Designing a minibinder against a polyketide cyclase/dehydrase/lipid transport protein

Target, a polyketide cyclase/dehydrase/lipid transport protein: METVEKSCEVNVPVNTAYNQWTQFEDFPKFMEGVKEVRQLDDTHLHWHAEIAGKDKEWDAQITEQIPDKRIAWRSTSGAPNGGVVTFHRIDDNTTRIMLQMDYEPEGVVENVGNAMGVFTRRVEGDLERFKEFIESRGQETGAWRGQVNQPGSIQQPRT

Starting minibinder: SKEAKKEFEEIIGEILEPYIYYGFNPYSKKELYELYKEFLEKVDEEDKEELKKIFDDLMKIVSQ

Predicted starting complex, target first:
């Protein structure tokens, strides 16, 4: 299992940073290439982005959400990929945001360092744009303070 | 050209983002191979072996 971890310190209180992150429909304002995010229900999101010159759409599922602490998600395609963002209070006006994403290559990869660099720079850029977005406002655009805890939940087919 | 190899790596990085973030592969295996063949004709002869290694490693990542 390979892990990508990136962090950023934002000069807002932890509740402000967390609250803004729950506003997924605002993500096009700071995430490069993202055209629209629609929240379908409390745990399902529809993404529309331009990827490598092509418009693509997909769904994501929130698997854990704990106010001021963490938001976790996974693919709806059944792939083992998933991620978590965590929020860490530094002081009353400063928060560290940490992104962690896991993936599993089939064997050893040695030749994608430059492409991985492109990806990690895009992640860092997204975090910096989020920082600029929330710091220039000083206040979140909204908040969802509910809790999602669905590890091991069994969903029944609708058919 | 050297610019073609850099362009290929940039496109691969853009593809890796949704895959690593969400497990979403925006390109089928066939589409990835067609992309690889396109750039194989564009890169310098001396870079073709490296391009294959990059492509093979991409397939190790996204074939899950």
């Amino acid at each position: 299992m390979e892990t990508v971890e990136k962090s950023c310190e934002v000069n807002v209180p932890v509740n402000t940073a967390y609250n803004q992150w729950t506003q997924f429909e605002d993500f096009p304002k700071f995430m490069e290439g993202v055209k629209e995010v629609r929240q379908l229900d409390d745990t399902h999101l529809h993404w529309h982005a331009e990827i490598a010159g092509k418009d693509k759409e997909w769904d994501a599922q929130i698997t854990e959400q704990i106010p001021d602490k963490r938001i976790a998600w996974r693919s709806t395609s059944g792939a083992p990929n998933g991620g978590v963002v965590t929020f860490h209070r530094i002081d009353d006006n400063t928060t560290r945001i940490m992104l962690q994403m896991d993936y599993e290559p089939e064997g050893v990869v040695e030749n994608v360092g430059n492409a991985m660099g492109v990806f990690t720079r895009r992640v860092e850029g997204d975090l910096e744009r989020f920082k600029e977005f929330i710091e220039s406002r000083g206040q979140e655009t909204g908040a969802w303070r509910g809790q999602v805890n669905q590890p091991g939940s069994i969903q029944q087919p609708r058919t | 050209s050297k610019e073609a190899k850099k362009e290929f790596e940039e496109i691969i990085g853009e593809i890796l983002e949704p895959y690593i973030y969400y497990g979403f592969n925006p390109y089928s295996k066939k589409e990835l191979y067609e992309l690889y063949k396109e750039f194989l004709e564009k890169v310098d002869e001396e870079d073709k072996e490296e391009l294959k290694k990059i492509f093979d490693d991409l397939m190790k990542i996204v074939s899950q």

All structures and binding outcomes here are computed predictions rather than laboratory measurements.

Trial 1 makes the swap Y22L in the binder's first helix, and the design ranks level with the starting baseline. Tyr22 lies against the target's Trp47, Trp58 and Trp73, and of these leucine keeps only Trp58, while the backbone still hydrogen-bonds to target Ser75. The thinner contact carries no clear cost, perhaps because leucine also spares this hydrophobic site a hydroxyl. Tyr22 stays.

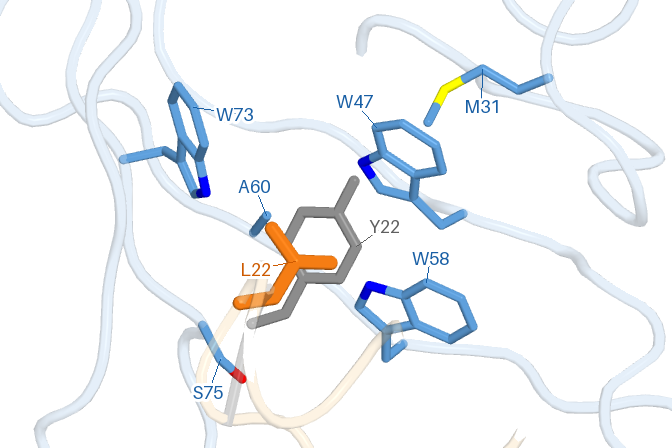
Y22L near target Trp47, Trp58, Trp73 and Ser75, with the old side chain gray, the new one orange and target residues blue. These views use one predicted model apiece and draw its polar contacts as dashes; the text follows the consensus of the predictions, so the two can differ.

Trial 2 tries K60E in the third helix, and it ranks lower than the baseline. Lys60 rests against the target's Glu106 and Val109 and hydrogen-bonds to the backbone at Glu106 and Val108. With glutamate there is no reliable model of the complex. A negative charge may be unwelcome beside this acidic target loop, so Lys60 remains.

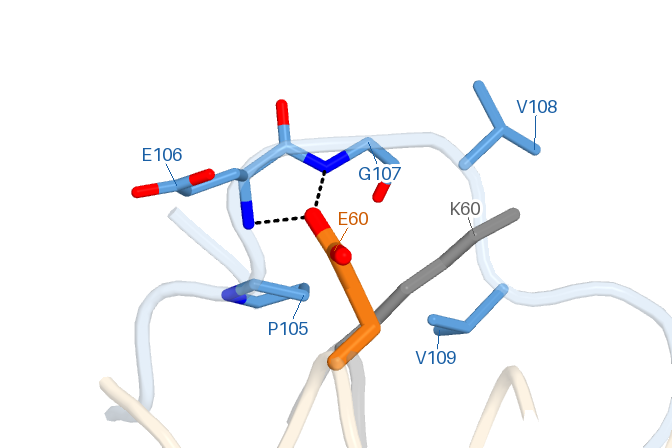
K60E beside target Glu106, Val108 and Val109.

In trial 3, D57S underperforms the baseline in silico. Asp57, also in the third helix, hydrogen-bonds to the backbone of target Glu110 and Asn111 and to the Asn111 side chain. The serine variant cannot be placed with confidence. A short, neutral side chain is plausibly a poor substitute for a carboxylate that anchors a loop, and the swap is dropped.

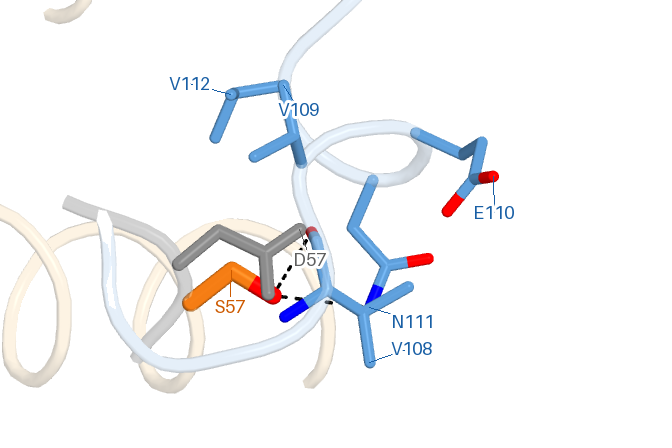
D57S beside target Val109, Glu110 and Asn111.

Trial 4 introduces Y27F in the loop after the first helix, and the result scores above the baseline. Tyr27 hydrogen-bonds to the backbone of target Ala52 and touches Ala52 and Lys54. Phenylalanine gives up that bond and settles against target Ile51 and Lys56, while binder Glu31 gains a salt bridge to Lys56. Nonpolar contact seems to be worth more here than the hydroxyl's bond. Phe27 joins the baseline.

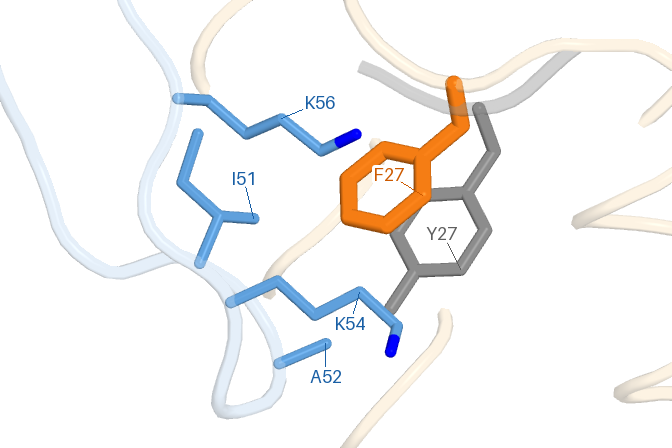
Y27F among target Ile51, Ala52, Lys54 and Lys56.

With Y22F, the design in trial 5 ranks higher. Phenylalanine retains tyrosine's contacts with the target's Trp47, Trp58 and Trp73 and adds packing against Ala60 and Ser75. Nearby, binder Tyr19 and Gly23 engage target Ala79. The likely lesson is that this site favors a ring without a hydroxyl: tyrosine offers the ring, leucine the purely nonpolar surface, and phenylalanine both. The swap is carried forward.

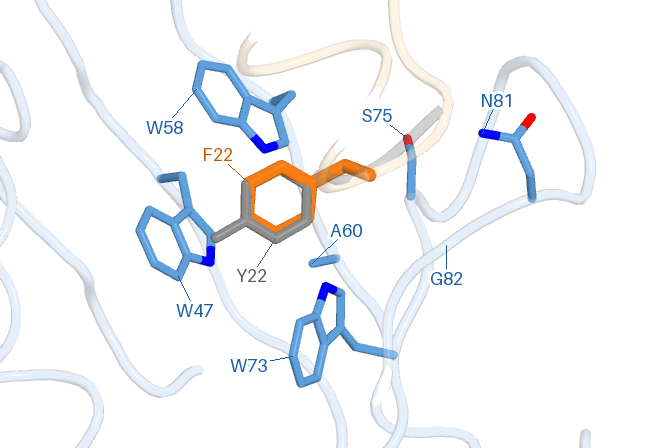
Y22F among target Trp47, Trp58, Ala60, Trp73 and Ser75.

Trial 6 combines F22M and P26V, and it scores far below the baseline. Methionine still reaches the target's tryptophans but loses Ala60 and Ser75, and its binder neighbors let go of target Ala79. In the loop, Val26 keeps proline's contact and backbone bond with target Lys56 and adds Trp58. Losing the rigid ring at 22 may be costly, but so may a branched residue in the loop. Their effects cannot be separated, and neither is kept.

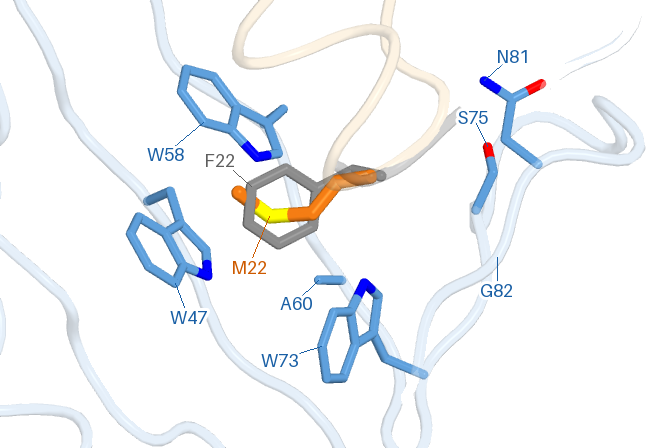
F22M near target Trp47, Trp58, Ala60 and Trp73.

Trial 7 pairs E17L with P18R in the first helix and ranks lower. Leucine stays against target Phe119 and gives up glutamate's salt bridge to Arg122, but also removes a negative charge near target Asp126. Arg18 keeps proline's contacts with target Ile51 and Trp58 and bonds to the backbone of Glu32, yet brings positive charge close to Arg122. Either that repulsion or the lost salt bridge could be responsible. The baseline is unchanged.

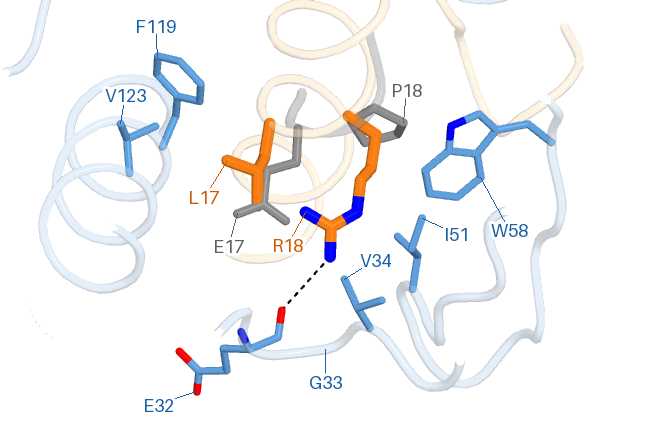
P18R and E17L near target Glu32, Ile51, Trp58 and Phe119.

F27R, the swap in trial 8, underperforms in silico. Arginine leaves the target's Ile51 and Lys56, bonds to the Ala52 backbone as tyrosine did, and sits near the like charge of Lys54. Binder Glu31 also loses its salt bridge to target Lys56. Both polar residues at 27 make the Ala52 bond and both trail phenylalanine, which suggests that nonpolar packing matters more. Phe27 is retained.

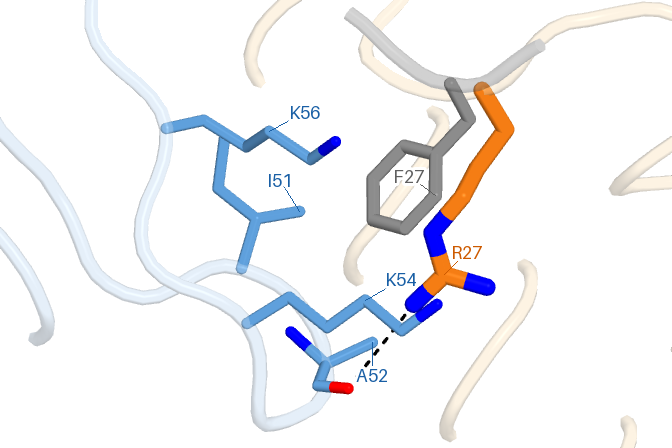
F27R among target Ile51, Ala52, Lys54 and Lys56.

Trial 9 makes G13L, I20H, F22M and D57N together, and the design ranks far lower. No dependable bound structure emerges, so only the old contacts offer clues. Gly13 grazes target Ala115, Val118 and Phe119, where leucine may lack room. Ile20 nestles among target Met101, Tyr103, Met116 and Phe119, an unpromising setting for polar histidine. The ring at 22 and the carboxylate at 57 also disappear. No single swap can be blamed, and all are discarded.

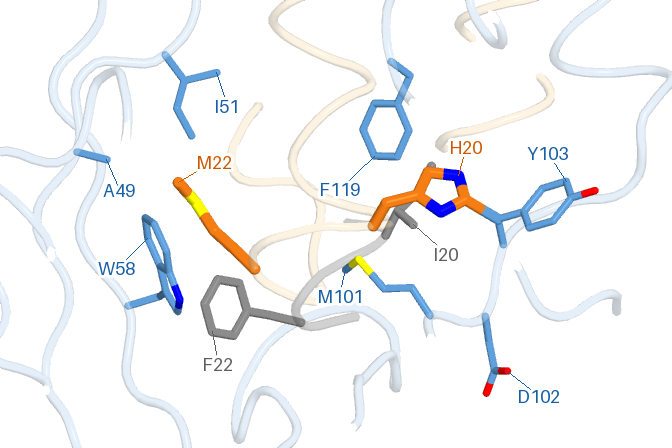
F22M and I20H, with target Trp58, Met101, Tyr103 and Phe119.

Trial 10 applies D57S to the present baseline and scores below it. This time the contacts are visible. Serine bonds to target Asn111 and the Val108 backbone, but loses aspartate's bonds to the Glu110 and Asn111 backbone and its contact with Val109 and Val112. Binder Lys53 and Ile54 also part from Asn111. Aspartate appears to help seat this whole stretch of helix, and it stays.

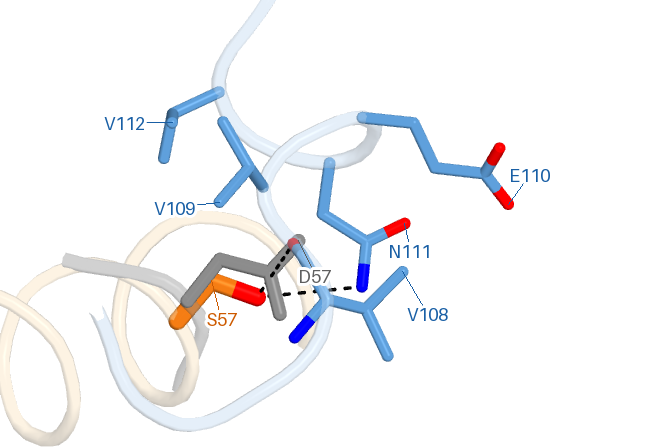
D57S with target Val108, Val109, Glu110, Asn111 and Val112.

In trial 11, E14L and S63N together outperform the baseline in silico. Glu14, in the first helix, hydrogen-bonds to the backbone of target Ala52, whereas leucine lies against Arg122, whose long side chain offers some nonpolar surface. Near the binder's C-terminus, serine and asparagine alike only brush target Glu106. The visible change is at 14, but the gain belongs to the pair, and both enter the baseline.

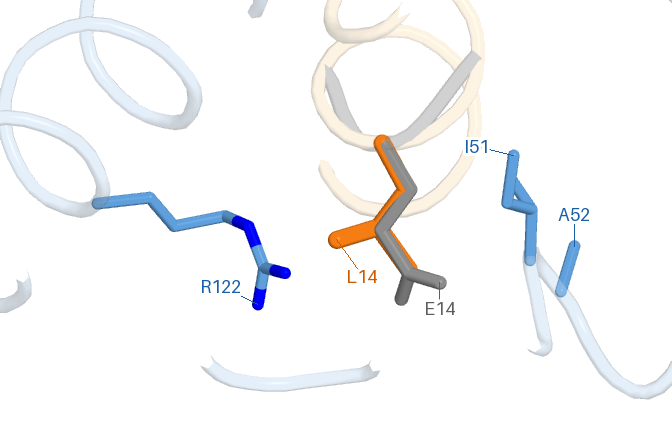
E14L near target Ile51, Ala52 and Arg122.

Trial 12 brings in E17L, Y21M, F24Y and P26A, and the design ranks higher. Leu17 keeps target Phe119 while shedding both the Arg122 salt bridge and the repulsion from Asp126. Met21 retains tyrosine's backbone bond to target Trp73 and its contact with Met101, and now leans on Trp73, but no longer reaches Met31, Leu99, Phe119 or Val123. Tyr24 holds target Trp58 and trades Ser75 for Lys56. Ala26 preserves proline's contact and backbone bond with Lys56.

The contacts do not clearly explain this gain, and no swap earns individual credit, though the salt bridge is evidently dispensable in this combination. All four are carried forward. In the new baseline, binder Asp57 bonds to target Asn114 and Ala115 instead of Glu110 and Asn111.

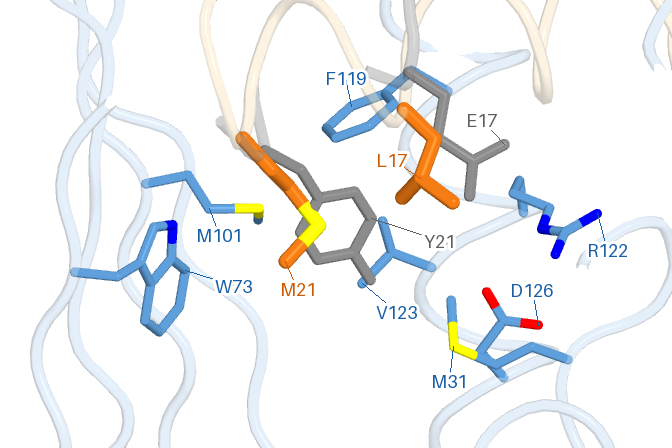
Y21M and E17L near target Trp73, Met101, Phe119, Arg122 and Asp126.

Trial 13 tests D57W, which scores far below the baseline. Aspartate's hydrogen bonds to target Asn114 and the backbone of Asn114 and Ala115 vanish, and tryptophan instead lies against Pro105, Val108, Asn111 and Val112. The binder shifts on the target, pulling its Leu14 away from target Gly33 and Ile51. As with serine, the inference is that this site wants a compact carboxylate, for which bulk is no replacement. Asp57 remains.

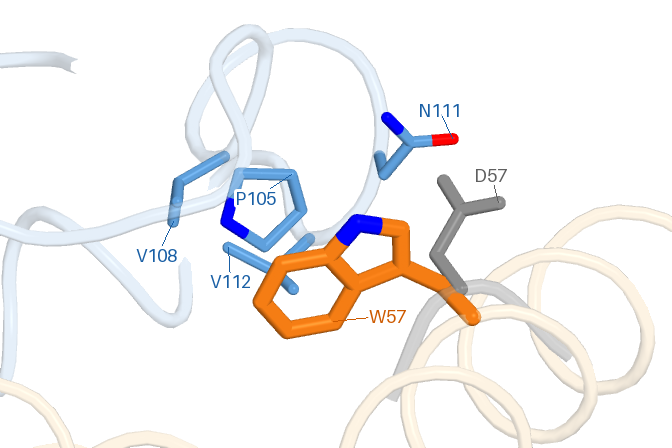
D57W near target Pro105, Val108, Asn111 and Val112, with the old binder laid onto the new pose.

The design in trial 14 carries E9Q and N63D and ranks far lower. Glu9, in the first helix, rests on target Val118, while glutamine only skims that area. Asn63 touches target Glu106, but aspartate finds no lasting partner, possibly because the two acids repel. The binder again moves, and its Leu14 loses target Gly33 and Ile51. Either swap could drive the shift, and both are set aside.

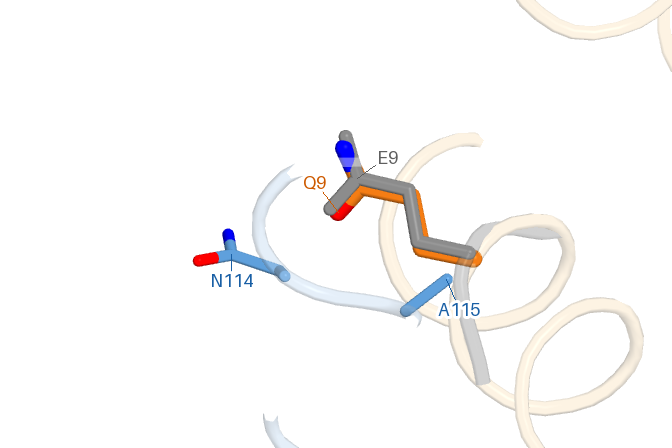
E9Q near target Asn114 and Ala115, with the old binder laid onto the new pose.

In trial 15, I15A with L35V underperforms by a wide margin in silico. Isoleucine and alanine at 15 both make only glancing contact with target Ile51. Leu35, in the second helix, grazes target Ala52, and valine loses even that. Binder Phe27 also leaves target Lys54. Such small changes do not explain the drop, although trimming both side chains might loosen the binder's own core. Neither swap is adopted.

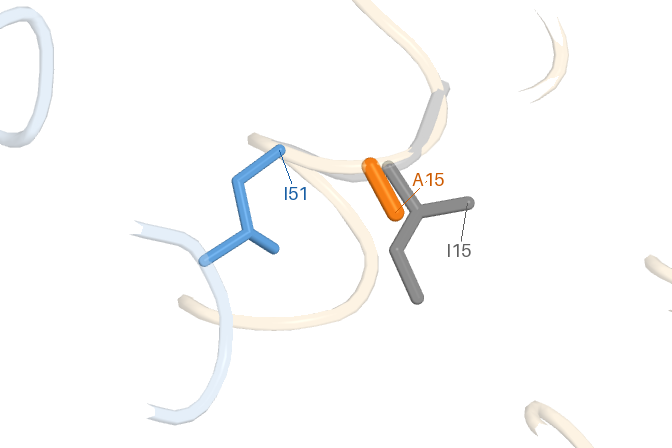
I15A beside target Ile51.

Trial 16 combines L17E, M21F, F22M and N63S, and ranks far below the baseline. Glu17 restores the salt bridge to target Arg122, along with the repulsion from Asp126. Phe21 adds target Phe119 and Val123 to methionine's contacts, Met22 loses Trp73, and Ser63 loosens the contact with Glu106. Added contacts clearly do not guarantee a better rank. Every design with F22M has fallen sharply, but always with other swaps present, so it is only a suspect. The baseline stands.

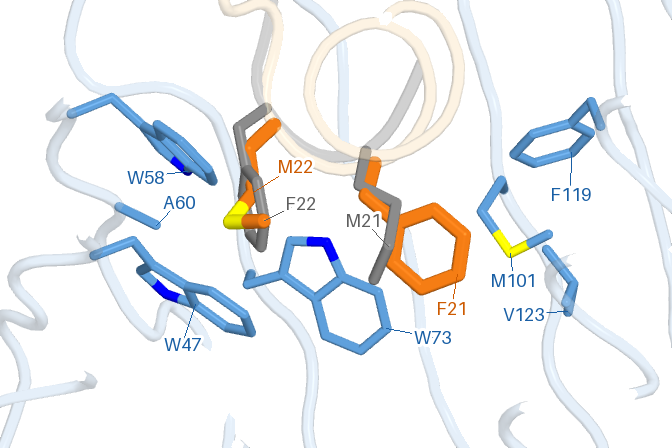
F22M and M21F among target Trp47, Trp58, Trp73, Met101, Phe119 and Val123.

With A26M and N63S, trial 17 scores far lower. Met26 keeps alanine's backbone bond to target Lys56 and extends to Glu57 and Trp58, while binder Tyr24 loses Lys56. Ser63 has no stable target contact, and binder Ile61 leaves target Tyr103. A larger residue at 26 may crowd the loop, as valine may have done, but the swap at 63 could also matter. Both are dropped.

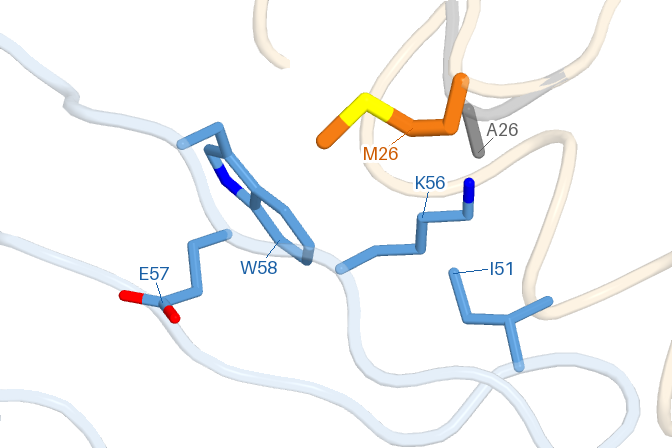
A26M near target Ile51, Lys56, Glu57 and Trp58.

Trial 18 makes I15M, and the design ranks lower. Methionine, like isoleucine, hardly meets target Ile51. The losses appear elsewhere, as binder Leu16 leaves target Ala115 and binder Asn63 leaves Glu106. The effect is probably indirect, which would fit a structural role for Ile15 within the binder. Isoleucine stays.

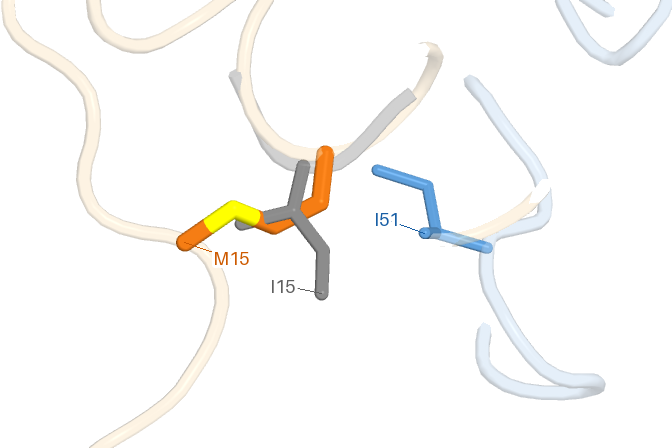
I15M beside target Ile51.

The best design overall is the one from trial 12, carrying E14L, E17L, Y21M, Y22F, F24Y, P26A, Y27F and S63N. It ranks far higher than the start, and its interface is predicted with confidence.

Final minibinder: SKEAKKEFEEIIGLILLPYIMFGYNAFSKKELYELYKEFLEKVDEEDKEELKKIFDDLMKIVNQ

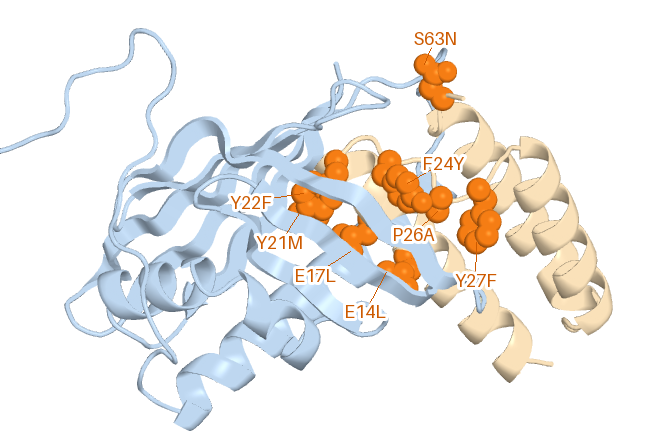
The final complex, with the target pale blue, the binder pale orange and side chains that differ from the start as orange spheres.

The predictions favor a largely nonpolar face on the binder's first helix and following loop. The clearest preferences are phenylalanine at 22, against the target's Trp47, Trp58 and Trp73, and phenylalanine at 27, against its Ile51 and the lysines nearby. Binder Leu16, Leu17 and Ile20 gather around target Phe119, Leu14 meets target Ile51, and Met21 lies against target Trp73 and Met101. Binder Tyr24 and a small residue at 26 suit the target's Lys56 strand, with 26 bonding through its backbone. Support for the choices at 14, 17, 21, 24 and 26 comes only from combined swaps.

On the third helix, the predictions favor aspartate at 57 to hydrogen-bond with the target around Asn114 and Ala115, and lysine over glutamate at 60. Asparagine at 63 is favored more tentatively, and Ile15 is worth keeping despite its slight target contact. They disfavor a hydroxyl on the rings at 22 and 27, positive charge beside the target's Lys54, negative charge near its Glu106, and either shrinking Asp57 or making it bulky. Methionine at 22, arginine at 18, and valine or methionine at 26 also call for caution, though none is tested alone.